Side-chain replacements in a minibinder against an Lrp/AsnC family regulator

Target, an Lrp/AsnC family transcriptional regulator from Micrococcales: MALDGIDRAIIGELSRDGRASYQQLSQAVGLAPNTVADRMRRLRESGVITGSTVVIDERALGMELGVLSDIKLHDGVSRVEFAESLTKVPQVIGALRLTGEYDYQLHIVCSGASELESVIEVLKSEYDVASVNSRLILREVPVDKAKLLEVVP

Starting minibinder, 87 residues: LPPKLFSKSADGFTAGIKEAAADDPDFPDPEEREYALRILAKGVEVLKKSPKKEKEFVRRGKEALKDMSPLKAGVTVALAVIEEGPN

The site on the target combined a helical face running from A113 to K124, strand residues including L65 and V132 to L136, and loop residues such as E64, L138 and R139. The binder met it mainly with helices 2 and 4, whose Y35, I39, V75 and L79 gathered around target L136.

All structures and outcomes here were computed, not measured. Each round made one replacement in the binder and was compared with the baseline, the best design up to that point.

1. After F27K, predicted affinity stayed near that of the starting baseline. F27, in a binder loop, had rested against target L138, whereas the lysine found no lasting partner. Binder E32 and Y35 also touched that leucine, which may have made the ring dispensable. F27 was retained.

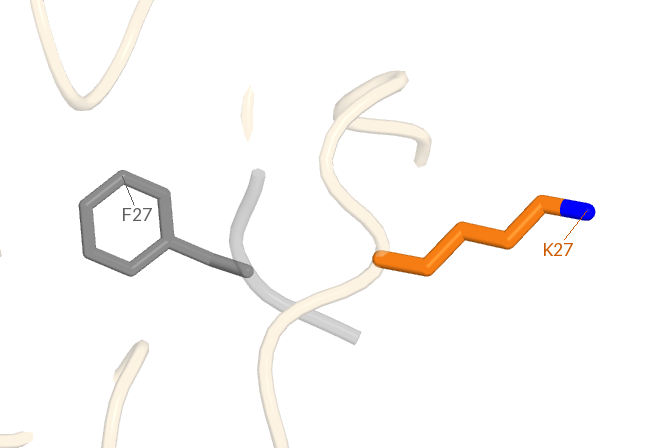
F27K, with the old binder overlaid on the new pose and no target residue near enough to draw; close-ups show the old side chain in gray, the new in orange and target residues in blue. Here and below, any dashes link polar atoms that lie close in one sampled model; the text counts only contacts that most of the models share.

2. K42R, in helix 2, was predicted to be neutral for binding. Lysine and arginine both only grazed target E64 and A113. Exchanging one long, positive side chain for another created no firm interaction, and the baseline stood.

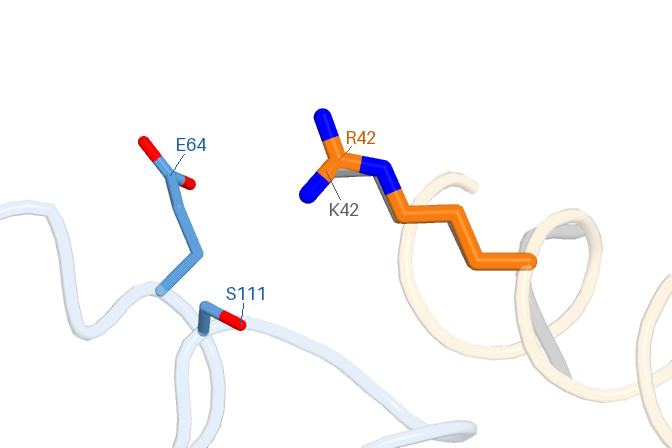
K42R with target E64 and S111.

3. Our calculations indicated that I82F, in helix 4, made little difference to complex formation. The isoleucine had lain against target E117, and the larger ring reached A113 as well. Elsewhere, binder K42 gained a salt bridge to target E64 and binder E83 met target V132 and N133, while binder V46 left target S114. The added contacts brought no clear advantage, so I82 stayed.

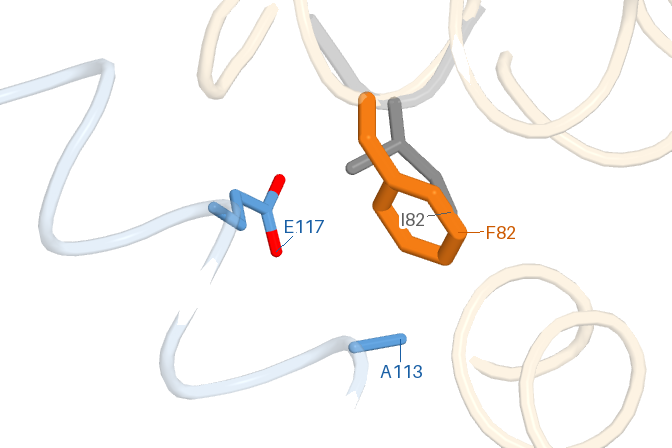
I82F with target A113 and E117.

4. I82K appeared detrimental to binding in the model. A lysine might have been expected to pair with target E117, but the complex could not be placed reliably, leaving no new contacts to interpret. Since isoleucine and phenylalanine both served, the position probably preferred a hydrophobic side chain. The replacement was dropped.

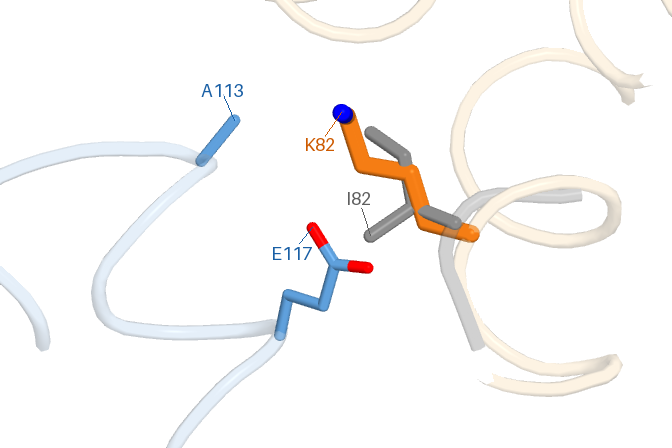
I82K with target A113 and E117.

5. Predicted affinity rose above the baseline following G43L, in helix 2. Glycine had scarcely reached target A113, whereas leucine settled against it, and binder E83 gained contact with target V132. The leucine may have helped by covering a small nonpolar patch, by steadying the helix in place of a flexible glycine, or both. G43L entered the baseline.

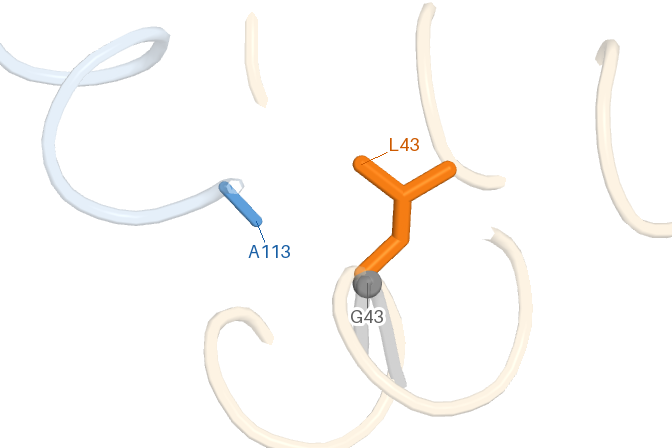
G43L with target A113.

6. Applied to this baseline, E83D in helix 4 was predicted to benefit binding. Aspartate preserved the hydrogen bonds to the side chain and backbone of target S134, the backbone hydrogen bond to K124 and the contact with V132. It traded target I120 for N133, and binder E84 added its own backbone hydrogen bond to target K124. Being one methylene shorter plausibly let the acid make its bonds with the helix better seated. E83D was carried forward.

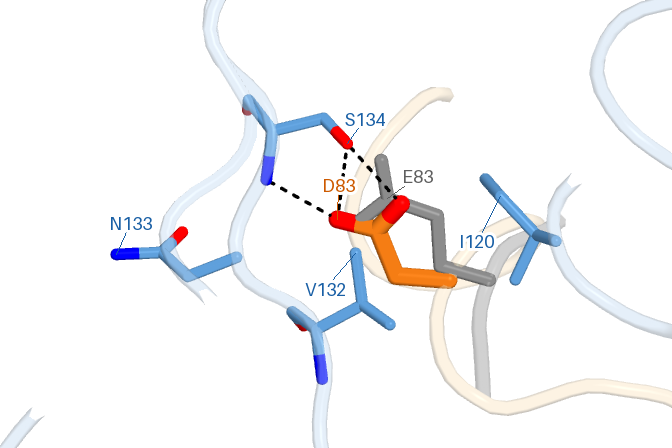
E83D with target I120, V132, N133 and S134.

7. The calculations indicated that K42Q favored complex formation. In this baseline the lysine had only brushed target S111 and A113, while glutamine formed a hydrogen bond to the A113 backbone. Backbone groups near the start of a helix often lack partners, and a neutral amide seemed well suited to supply one. The baseline now carried K42Q+G43L+E83D.

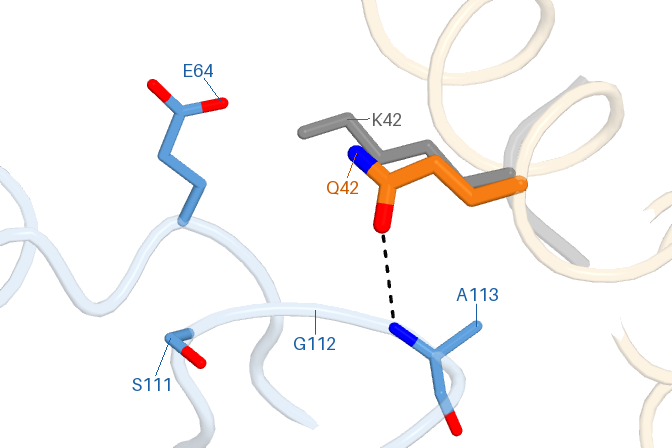
K42Q with target E64, S111, G112 and A113.

8. D83Q appeared to weaken modelled binding. Glutamine kept the aspartate's partners, regained target I120 and added a hydrogen bond to the backbone of target V132, but binder E84 lost its bond to target K124. Both glutamate and glutamine had now ranked below aspartate, suggesting that a short side chain mattered more than extra contacts, although the lost charge may also have contributed. D83 was kept.

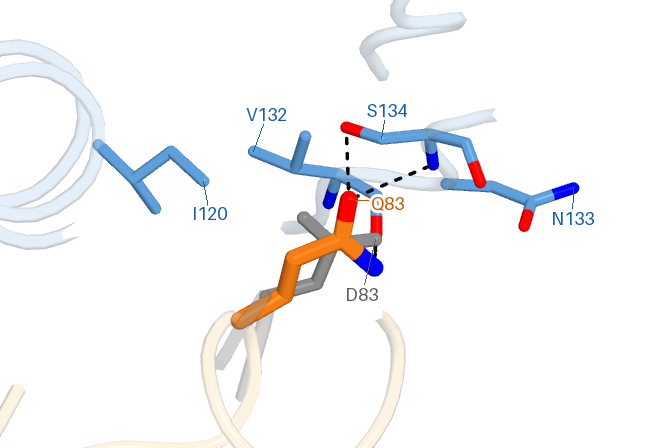
D83Q with target I120, V132, N133 and S134.

9. Computed affinity was roughly maintained following E32Q, in helix 2. The amide still leaned on target L138 but gave up the salt bridge to R139. That charge pair apparently contributed little on balance, as is common when water competes for both partners. The baseline did not change.

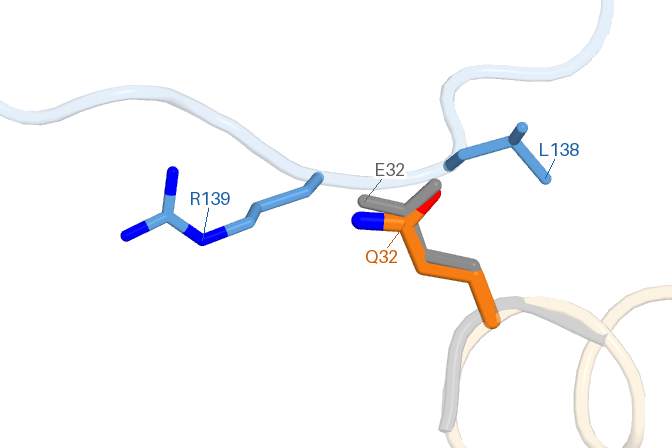
E32Q with target L138 and R139.

10. A41M was predicted to be neutral for binding the target. Although the position lay in helix 2, neither alanine nor methionine made persistent contact across the interface, so the added nonpolar bulk presumably had no target surface to cover. A41 remained.

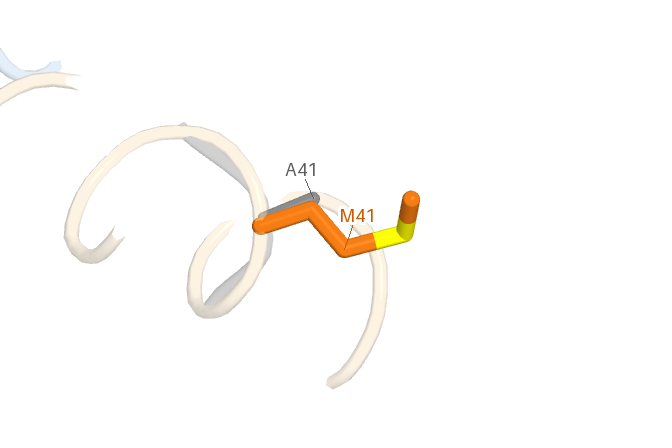
A41M, with no target residue near enough to draw.

11. By our calculations, E32D neither favored nor disfavored complex formation. The shorter acid kept both the contact with target L138 and the salt bridge to R139, and binder D29 also paired with that arginine. As in round 9, charge pairing here seemed to count for little. E32 stayed in the baseline.

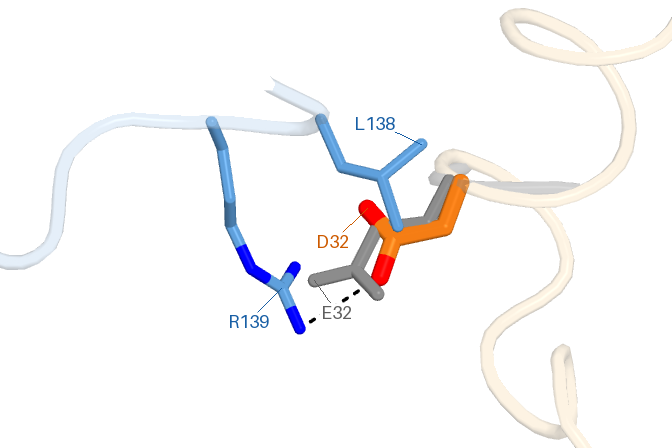
E32D with target L138 and R139.

12. R38K, in helix 2, appeared inconsequential for predicted binding. Arginine had formed a salt bridge with target E64 while lying close to the like charge of target R59. Lysine kept the bridge without that close approach, yet the apparent relief gave no clear gain, and R38 was retained.

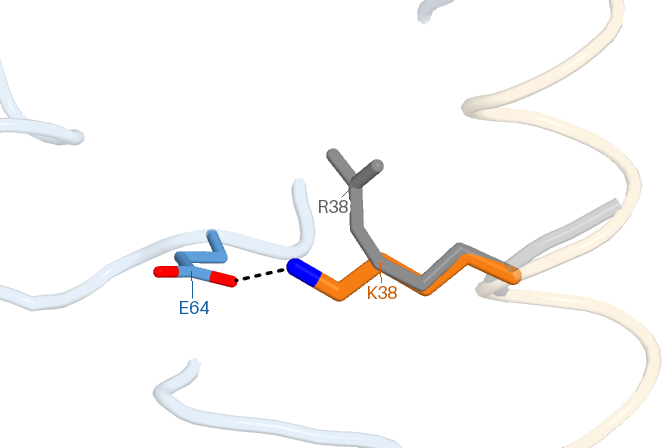
R38K with target E64.

13. Following E54Q, in helix 3, expected affinity held at about the baseline level. Neither the acid nor the amide engaged the target steadily, which probably explained why removing the charge mattered so little. The replacement was not adopted.

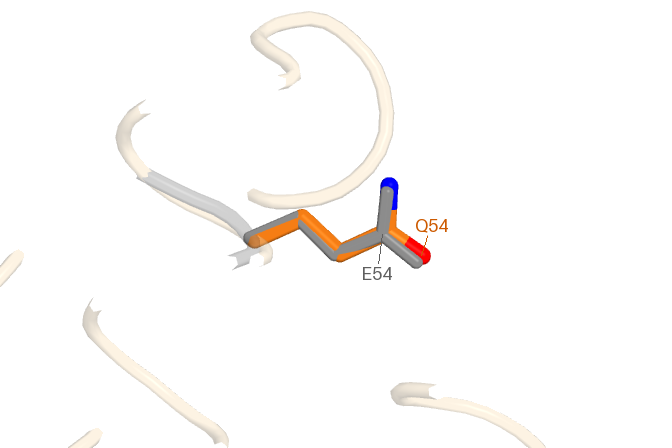
E54Q, with no target residue near enough to draw.

14. Applied to helix 2, V46L was predicted to have little effect on binding. Leucine touched target A113, S114 and E117, just as valine had, while binder L43 lost its contact with A113. The two binder side chains may have competed for the same small surface. V46 stayed.

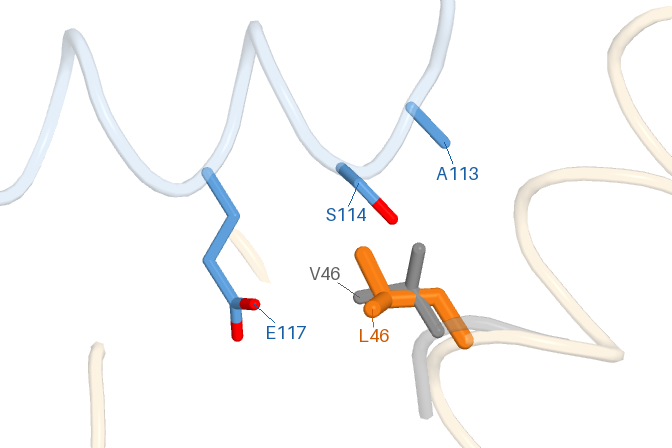
V46L with target A113, S114 and E117.

15. Our calculations indicated that Q42Y disfavored complex formation. The hydrogen bond to the backbone of target A113 disappeared, and tyrosine merely skimmed that residue and E64. Binder V46 also lost contact with target E117. Like lysine and arginine, tyrosine seemed unable to present a polar group where the glutamine amide had reached. Q42 was kept.

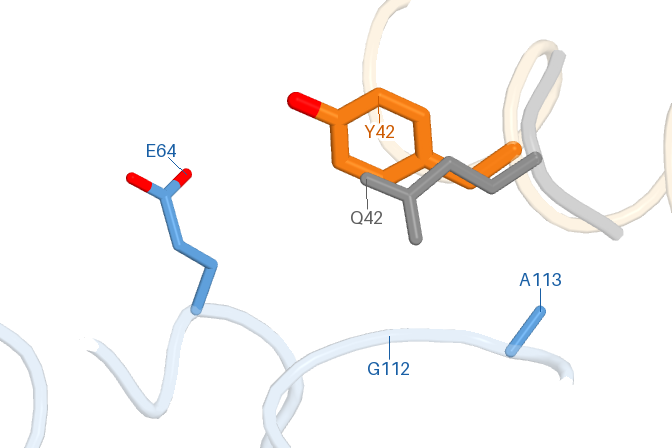
Q42Y with target E64, G112 and A113.

16. V46K appeared detrimental to computed binding. Lysine kept valine's contacts with target A113, S114 and E117 and added a salt bridge to E117, while binder I82 reached target L116. However, target A113 lost both its hydrogen bond with binder Q42 and its contact with binder L43. Since V46L had lost the latter without penalty, the broken hydrogen bond or the cost of partly burying a charge was the likelier cause. The baseline stood.

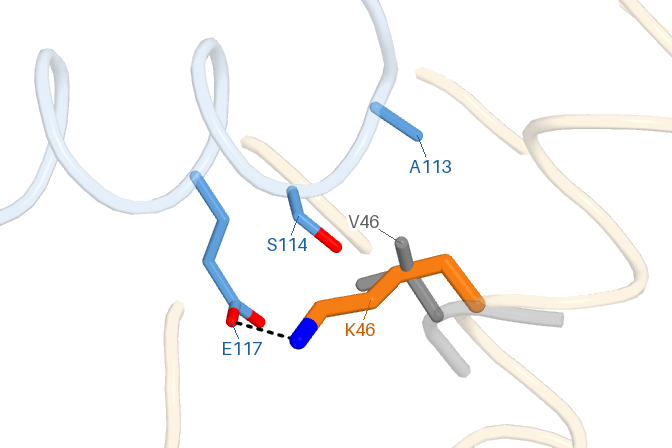
V46K with target A113, S114 and E117.

The best design of the series was the baseline from round 7, K42Q+G43L+E83D. It ranked far above the start in predicted binding, and its interface was modelled with confidence.

Final sequence: LPPKLFSKSADGFTAGIKEAAADDPDFPDPEEREYALRILAQLVEVLKKSPKKEKEFVRRGKEALKDMSPLKAGVTVALAVIDEGPN

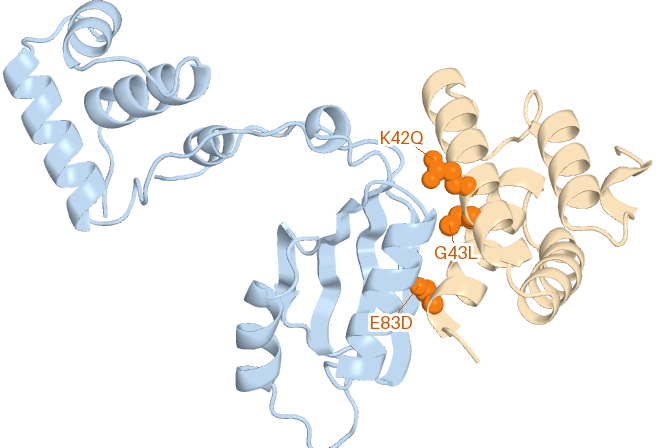
The whole final complex, with the target in pale blue, the binder in pale orange and the side chains of K42Q+G43L+E83D as orange spheres.

The predictions favored a binder that fitted two parts of the target closely. Around target A113 and E117, they favored glutamine at binder position 42 to bond with the backbone, leucine over glycine at 43, and hydrophobic side chains at 46 (valine or leucine) and 82 (isoleucine or phenylalanine). Along target V132 to S134, they favored the short acid aspartate at binder position 83. Binder Y35, I39, V75 and L79 around target L136, and the salt bridge from binder K53 to target E117, were present in the final model but were never varied, so their importance remained untested.

Replacements at binder positions 27, 32, 38, 41 and 54 left predicted binding about the same. The choices to avoid were lysine at 46 or 82, tyrosine or a long positive side chain at 42, and the longer glutamate or glutamine at 83. An extra salt bridge or contact was not in itself enough to improve the prediction.